# Reading a minibinder's interface, one mutation at a time

The starting design is a 67-residue minibinder that meets its target, a YchJ family protein from Kiloniella sp., with two helices and the loop between them.

Target sequence: MVETEMCPCGAGDPYDVCCCRFHSGLALPETAEQLMRSRYSAYVKQDVSYLRATLWPQYQKSFNELGTLLRAQDSRWLGLEVIASDRGQVTDKEGSVVFVARSVVNGVAHEQREKSLFRKKGRQWYYVKALSE

Starting design: MPVEDMSIEELKIAIREQERILAVFEAARAKGKDDSDNFALSNRDFEQSTKAYLAALKAELARKENQ

Predicted complex (target, then binder):
């Protein structure tokens, strides 16, 4: 029996039928929440190329690829909890998601809460920036 | 692992690694790399955590070398 890896994003499906399809380019996230979950999984998978490609286009050239890889490598990711969302559905062009991500870095536990802005350009959702709560 | 449980050699290796990590962020800043709006807060928080860990490692190394 082949062991099934559950997707790190916490949506409840195996990786191969969840965020893997977004990371491989087989499909595009249809909602802001799907994009946010896929970016969390990309940190767990150390897929820095996906993180850059899904960042709001004007910010892609200034993206710190090596620093982000080092952070992803040094972080032991414990889980993702989605708290709330506003808009960001299939027919929307913009939305926000509030989430908590938990990790351990150098033996110290971190709980990172963020309200994140997402925007759709064409048929693709992008992460824009953190918002004040 | 708590820094108190690390050997002098382990502490020296860990210090060198943290210094390498911080040099990567300094080099990126010098080139105008701005990764603001990263998932789960910015790399700034990671850099600050790295600096704190480096300080703890150095303090413990100094303590062990003075025994």
């Amino acid at each position: 029996m082949v062991e099934t890896e559950m997707c790190p994003c916490g949506a409840g499906d195996p990786y191969d039928v969840c965020c893997c399809r977004f990371h491989s380019g087989l499909a595009l996230p249809e909602t802001a929440e799907q994009l946010m979950r896929s970016r969390y999984s990309a940190y767990v998978k150390q897929d820095v190329s996906y993180l850059r490609a899904t960042l709001w286009p004007q910010y892609q050239k200034s993206f710190n690829e090596l620093g982000t890889l080092l952070r992803a490598q040094d972080s032991r990711w414990l889980g993702l909890e989605v708290i709330a969302s506003d808009r960001g559905q299939v027919t929307d062009k913009e939305g926000s998601v509030v989430f908590v991500a938990r990790s351990v870095v150098n033996g110290v536990a971190h709980e990172q809460r963020e309200k994140s802005l997402f925007r759709k350009k064409g048929r693709q959702w992008y992460y824009v920036k953190a918002l004040s709560e | 692992m708590p820094v108190e449980d690390m050997s002098i050699e382990e502490l020296k290796i860990a210090i060198r690694e943290q210094e390498r990590i911080l040099a990567v962020f300094e080099a990126a800043r010098a080139k105008g790399k701005d990764d603001s709006d990263n998932f789960a807060l910015s790399n700034r928080d990671f850099e600050q955590s790295t600096k704190a860990y480096l300080a703890a490692l150095k303090a413990e190394l100094a303590r062990k070398e003075n025994q």

On the binder's first helix, I21, V24 and F25 lie against the target's L66, G67 and L70. The binder's loop runs past the target's S62 and N64, then sets F39 among the target's M36, Y40, Y43 and F99. Along the second helix, binder N43, F46 and Y53 reach target R71, D74 and N106, respectively.

All structures and binding effects here are computed, not measured. Each trial mutates the working design, the best binder so far, which changes only when a variant beats it.

## 1. A40N/N43T

Problem: Would A40N/N43T be expected to mature affinity?

Solution: No, predicted affinity erodes. The backbone of binder A40 hydrogen-bonds to target Q112 and E114, while binder N43 bonds to target T68 and R71. Both replacements only graze these partners. Asparagine may crowd the loop and threonine may lack reach, but their effects cannot be separated.

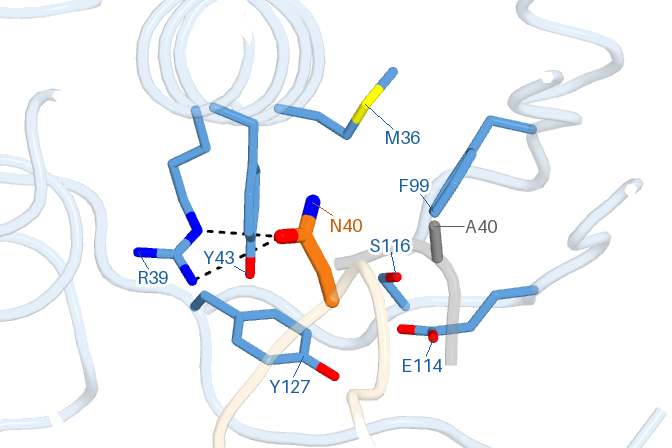
A40N near target Y43, F99 and E114, with the old side chain gray, the new one orange and target residues blue. Here and below, any dashes link polar atoms that lie close in one sampled model; only those that persist from model to model count as bonds in the text.

## 2. T50H

Problem: Say we engineer T50H into the binder. Is the prediction a gain, a loss or no real change?

Solution: A loss. On the second helix, T50 has no lasting target contact. Histidine adds a hydrogen bond to target N106, but binder I21 comes off target L70. Accommodating the ring may cost more than the bond returns.

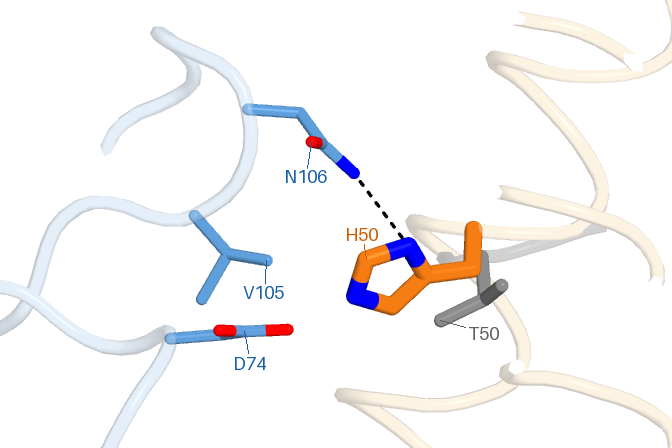
T50H with target D74, V105 and N106.

## 3. L41Q/Y53F

Problem: Relative to the working design, should L41Q/Y53F raise or lower predicted binding?

Solution: Lower it, and sharply. In the binder's loop, leucine's packing against target Q112 gives way to backbone hydrogen bonds with target R71 and Q112. Binder F53 still rests on target N106, but binder N43 loses its bond to target T68. Losing leucine's nonpolar surface could matter, as could losing tyrosine's hydroxyl.

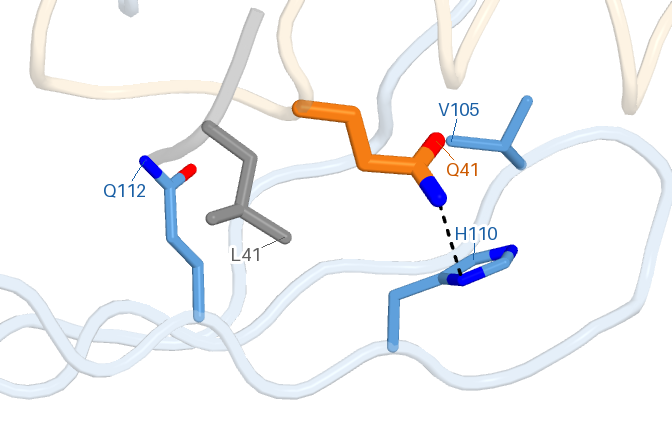
L41Q with target V105, H110 and Q112.

## 4. Y53H

Problem: Does Y53H favour or disfavour binding in the model?

Solution: It favours binding, and Y53H joins the working design. Both rings lean on target N106 from the second helix, so the contacts do not explain the gain. A smaller, more polar ring may simply suit that asparagine.

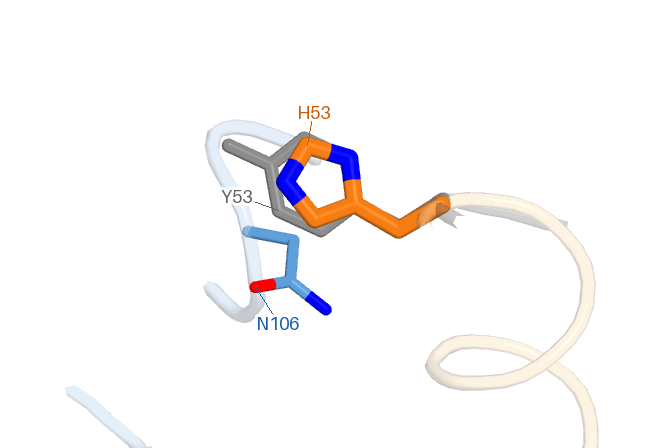
Y53H beside target N106.

## 5. S36A

Problem: Is S36A predicted to be affinity-enhancing, affinity-reducing or affinity-neutral?

Solution: Affinity-reducing. Neither side chain makes a lasting target contact, yet the surrounding loop loosens. Binder K33 loses its hydrogen bond to the backbone of target K61, binder D35 leaves target N64, and binder F39 loses its backbone bond to target R71. The hydroxyl may help shape this version of the loop.

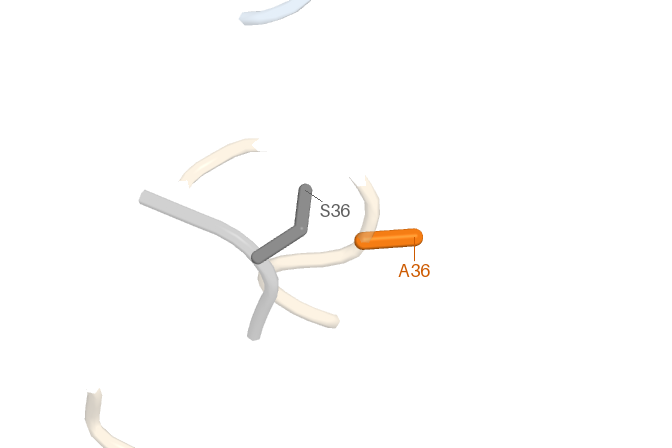
S36A, with no target residue close enough to draw.

## 6. F46Y/T50H

Problem: Is F46Y/T50H expected to make the binder stick better?

Solution: No, predicted binding gets worse. Tyrosine keeps phenylalanine's packing on target L70, R71, D74 and V105 and adds a hydrogen bond to D74. Binder H50 only skims the target, and binder H53 slips off target N106. T50H is also unfavourable alone, making it the likelier cause.

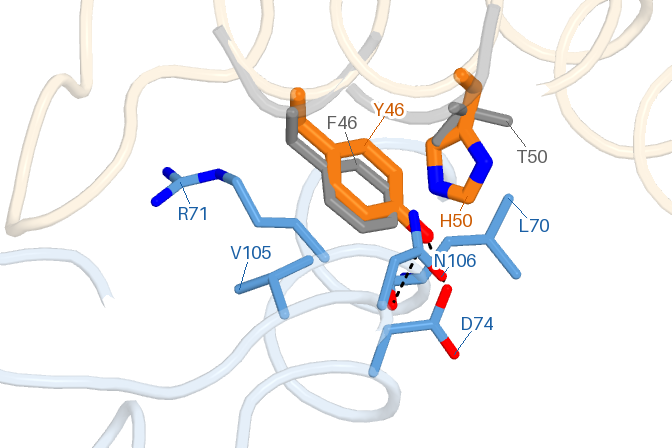
F46Y/T50H with target L70, R71, D74, V105 and N106.

## 7. A28E

Problem: Would A28E count as affinity-maturing in the model?

Solution: No, predicted affinity stays about flat, and A28 stays. On the first helix, alanine just brushes target N64, while glutamate lies against target N64 and L66. Its charge finds no partner, which may explain why the extra contact brings little.

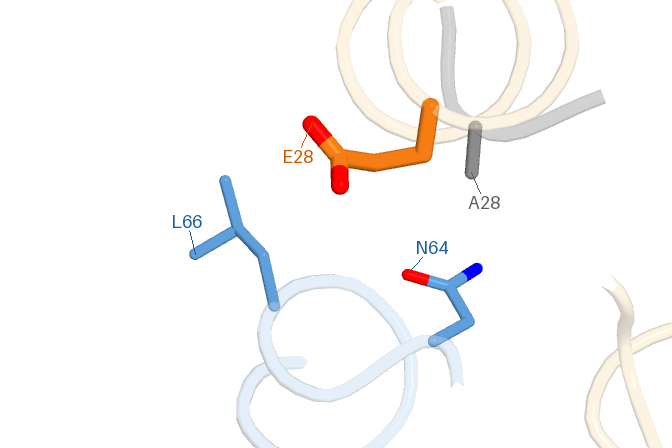
A28E with target N64 and L66.

## 8. L41A

Problem: Suppose we introduce L41A. Do we expect a gain, a loss or no real change?

Solution: A predicted loss. In the working design, binder L41 nestles against target V105 and H110, and its backbone bonds to target R71. Alanine merely grazes target Q112, and binder D35 stops packing on target N64. A methyl group seems too small to hold the loop here.

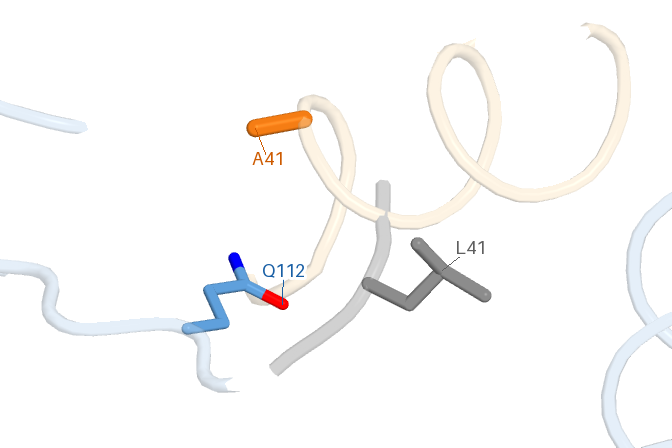
L41A near target Q112.

## 9. D34Q/L41D

Problem: Would D34Q/L41D be expected to raise or lower binding?

Solution: Lower it, by a wide margin. Binder D34 pairs backbone to backbone with target S62, and binder L41 covers target V105 and H110. The variant cannot be placed reliably, so its contacts are unknown. A charge in leucine's place is plausibly costly, though D34Q may contribute.

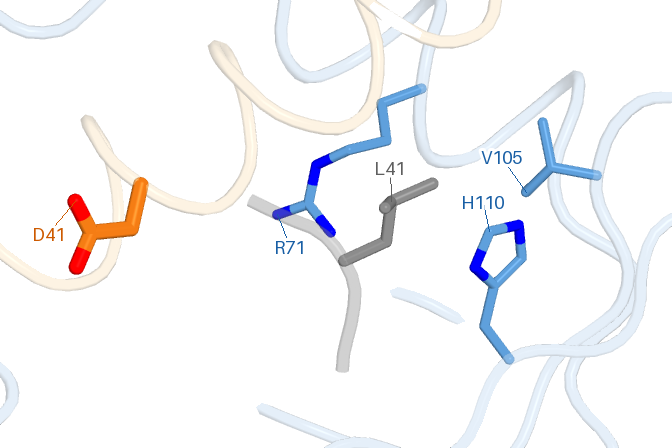
L41D overlaid on the earlier pose, with target R71, V105 and H110.

## 10. L41V

Problem: Does the model suggest L41V favours or disfavours binding?

Solution: It disfavours binding. Valine keeps none of leucine's contacts with target R71, V105 and H110, although binder D34 gains packing on target S62. Being hydrophobic is apparently not enough: leucine's length and shape seem to matter too.

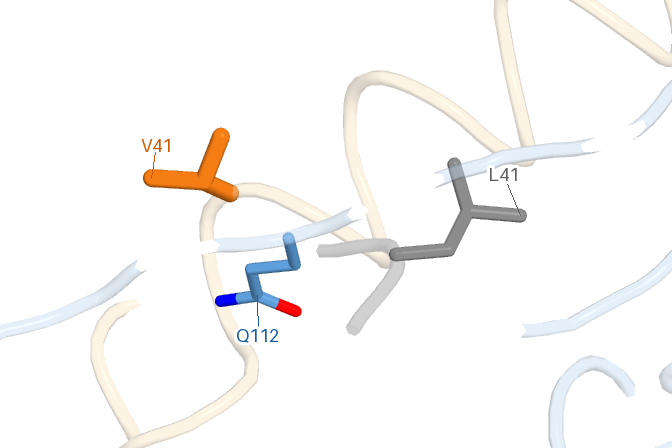
L41V near target Q112.

## 11. F25Y/S42Y

Problem: How do we categorise the predicted effect of F25Y/S42Y: enhancing, reducing or neutral?

Solution: Strongly affinity-reducing. Binder F25 lies over target G67, and the loop's S42 only brushes target R71. No dependable pose emerges for the variant. Either added bulk could crowd this target helix, but that is a guess.

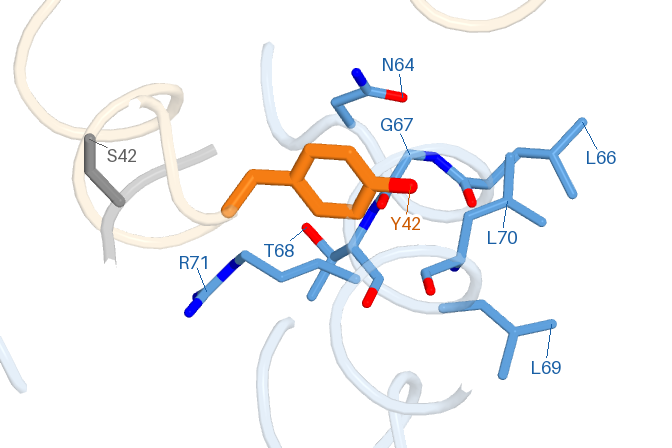
S42Y overlaid on the earlier pose, with target G67, T68, L70 and R71.

## 12. K33R/S49Y

Problem: Should K33R/S49Y give the binder a better predicted grip?

Solution: No, a much worse one. Binder K33 bonds to the backbone of target K61 and F63 and forms a salt bridge with target E65. Arginine keeps only the packing on target S62 and N64, and binder D34 and D35 lose their bonds to those two residues. On the second helix, Y49 reaches target V105 and H110, where serine made little contact, but this apparently cannot offset the loop's losses.

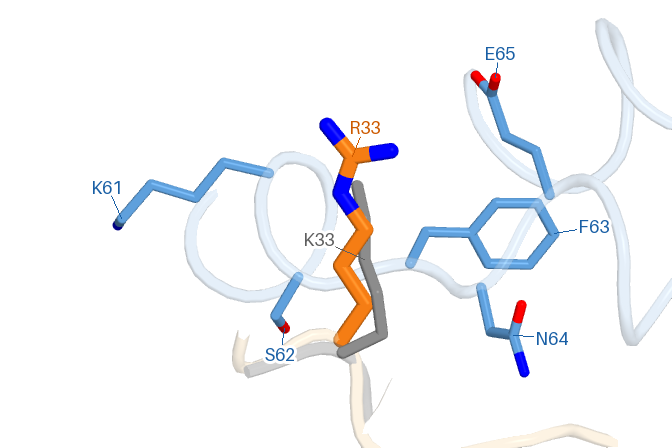
K33R with target K61, S62, F63, N64 and E65.

## 13. V24W

Problem: Is V24W predicted to mature affinity?

Solution: No, it erodes affinity severely. Binder V24 fits against target L66 and L70, whereas the tryptophan variant has no trustworthy pose. The large ring probably cannot fit where the two helices meet.

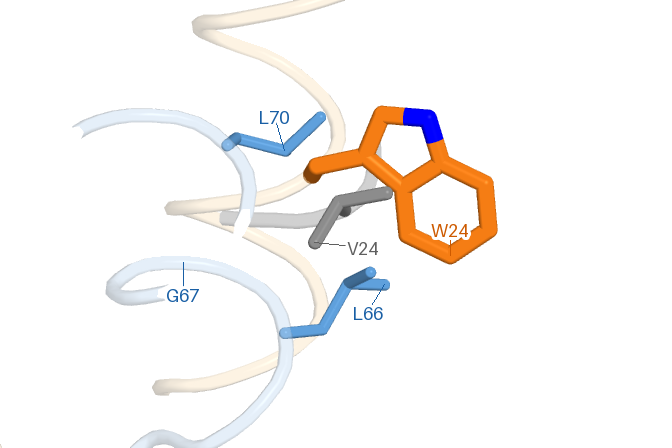
V24W with target L66, G67 and L70.

## 14. K33D/D34E

Problem: Say we build in K33D/D34E. Is that a computed gain, loss or no real change?

Solution: A loss. Binder D33 still touches target S62 and N64, but lysine's hydrogen bonds and its salt bridge to target E65 disappear. Binder E34 adds a backbone bond to target N64, and binder N38 gains one hydrogen bond to target E114. Placing more negative charge near target E65 may outweigh these additions.

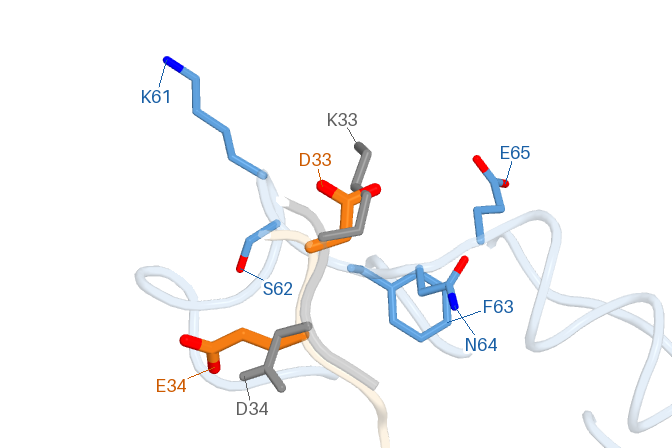
K33D/D34E with target K61, S62, F63, N64 and E65.

## 15. N38E/F46Y

Problem: Compared with the working design, is N38E/F46Y likely to raise or lower binding?

Solution: Raise it, the model says, and both mutations are carried forward. In the loop, N38 rests on target A130. Glutamate instead forms a salt bridge with target R39, bonds to target Y43, packs on target Y127 and offers its backbone to target R71. Binder Y46 keeps the old packing while bonding to target D74 and the backbone of target L70. Binder D34 also gains bonds to target S62 and N64. Both new side chains find complementary partners, but neither is tested alone.

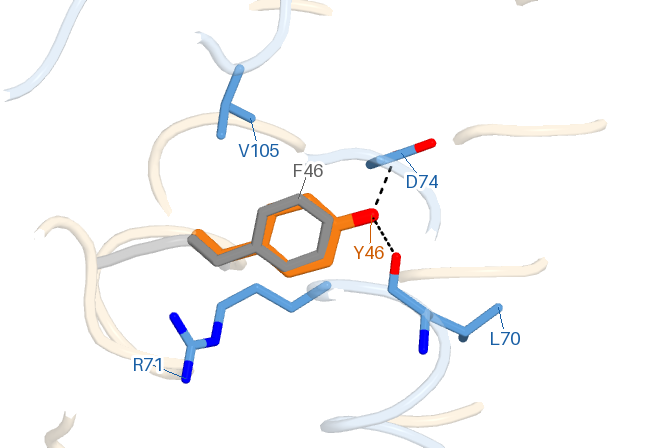
F46Y with target L70, R71, D74 and V105.

## 16. F39T/H53D

Problem: Is F39T/H53D predicted to favour or disfavour binding?

Solution: It disfavours binding heavily. Binder F39 now fills a pocket lined by target M36, R39, Y40, Y43, W77, L80, F99 and A101. Threonine only skims target E114 and Y127, while binder D53 nearly loses target N106. Emptying a largely hydrophobic pocket is probably expensive, although H53D may share the blame.

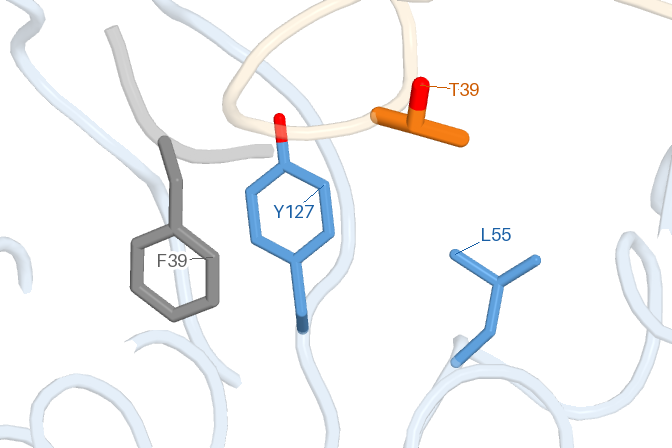
F39T near target L55 and Y127.

## 17. E38L/F39A

Problem: Would the model class E38L/F39A as affinity-enhancing, affinity-reducing or affinity-neutral?

Solution: Affinity-reducing. Binder L38 gives up the salt bridge to target R39 and touches target L55, while binder A39 leaves the pocket for target Q112 and A130. The pose shifts, bringing binder L41 onto target Y43 and F99. That substitute packing may cushion the loss.

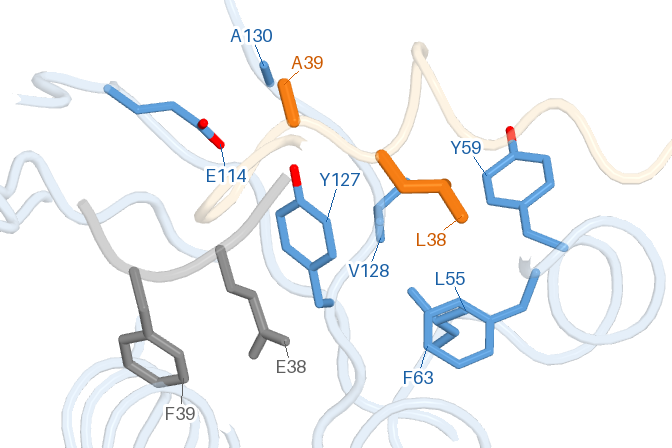
E38L/F39A with target L55, E114, Y127 and A130.

## 18. I21L/F39Y

Problem: Would you expect I21L/F39Y to help the binder stick?

Solution: No, predicted binding is far worse. Binder L21 meets target L70 just as isoleucine does. Binder Y39, however, keeps only target R39 and Y43 of its pocket partners, and binder D34 and D35 lose hydrogen bonds. The pocket may have no room for a hydroxyl, though I21L is not ruled out.

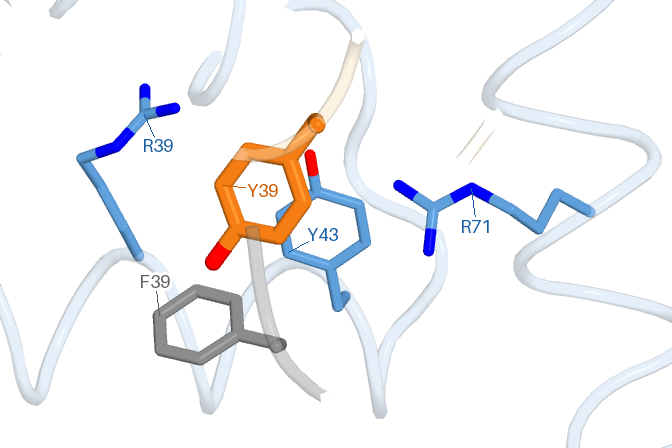
F39Y with target R39, Y43 and R71.

## 19. Q18S/S36A

Problem: Would Q18S/S36A be considered affinity-maturing in the model?

Solution: Yes, predicted affinity improves, and both mutations are kept. Position 18, on the first helix, has no lasting target contact either way. Binder S36 now bonds to target Y43 and R71, whereas alanine only brushes them, so the contacts do not explain the gain. S36A alone is unfavourable in trial 5; the difference could come from Q18S or from the intervening N38E/F46Y.

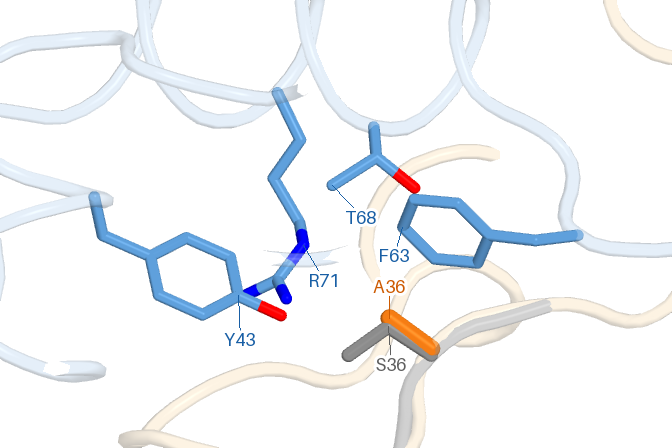
S36A with target Y43, F63, T68 and R71.

## What this target wants

The best design carries Q18S/S36A/N38E/F46Y/Y53H and is predicted to bind far better than the starting design.

Final design: MPVEDMSIEELKIAIRESERILAVFEAARAKGKDDADEFALSNRDYEQSTKAHLAALKAELARKENQ

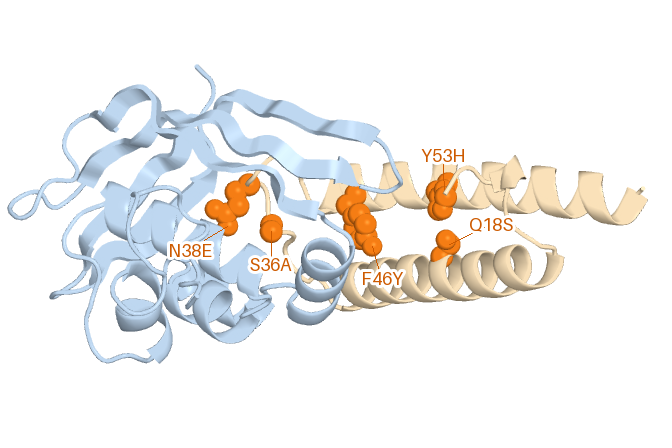
The final complex, with the target pale blue, the binder pale orange and side chains that differ from the start as orange spheres.

The predictions favour an interface centred on the binder's loop. Phenylalanine at 39 fills the target's hydrophobic pocket, and leucine at 41 covers target V105 and H110. Every variant replacing either one fares worse. Beside them, the best design has glutamate at 38 to pair with target R39 and alanine at 40, its backbone bonded to target E114. Binder K33, D34 and D35 hold the stretch around target S62 and N64.

On the first helix, the predictions favour a compact hydrophobic residue at 24, flanked by I21 and F25, against the target's L66, G67 and L70. On the second, the favoured set is asparagine at 43 for target T68 and R71, tyrosine at 46 for target D74, and histidine at 53 for target N106.

They argue against tryptophan at binder position 24, histidine at 50 and shorter side chains at 41 and, less certainly, against acidic or polar residues at 41 and an acid at 33. An added contact is worth judging by what happens to the rest of the interface.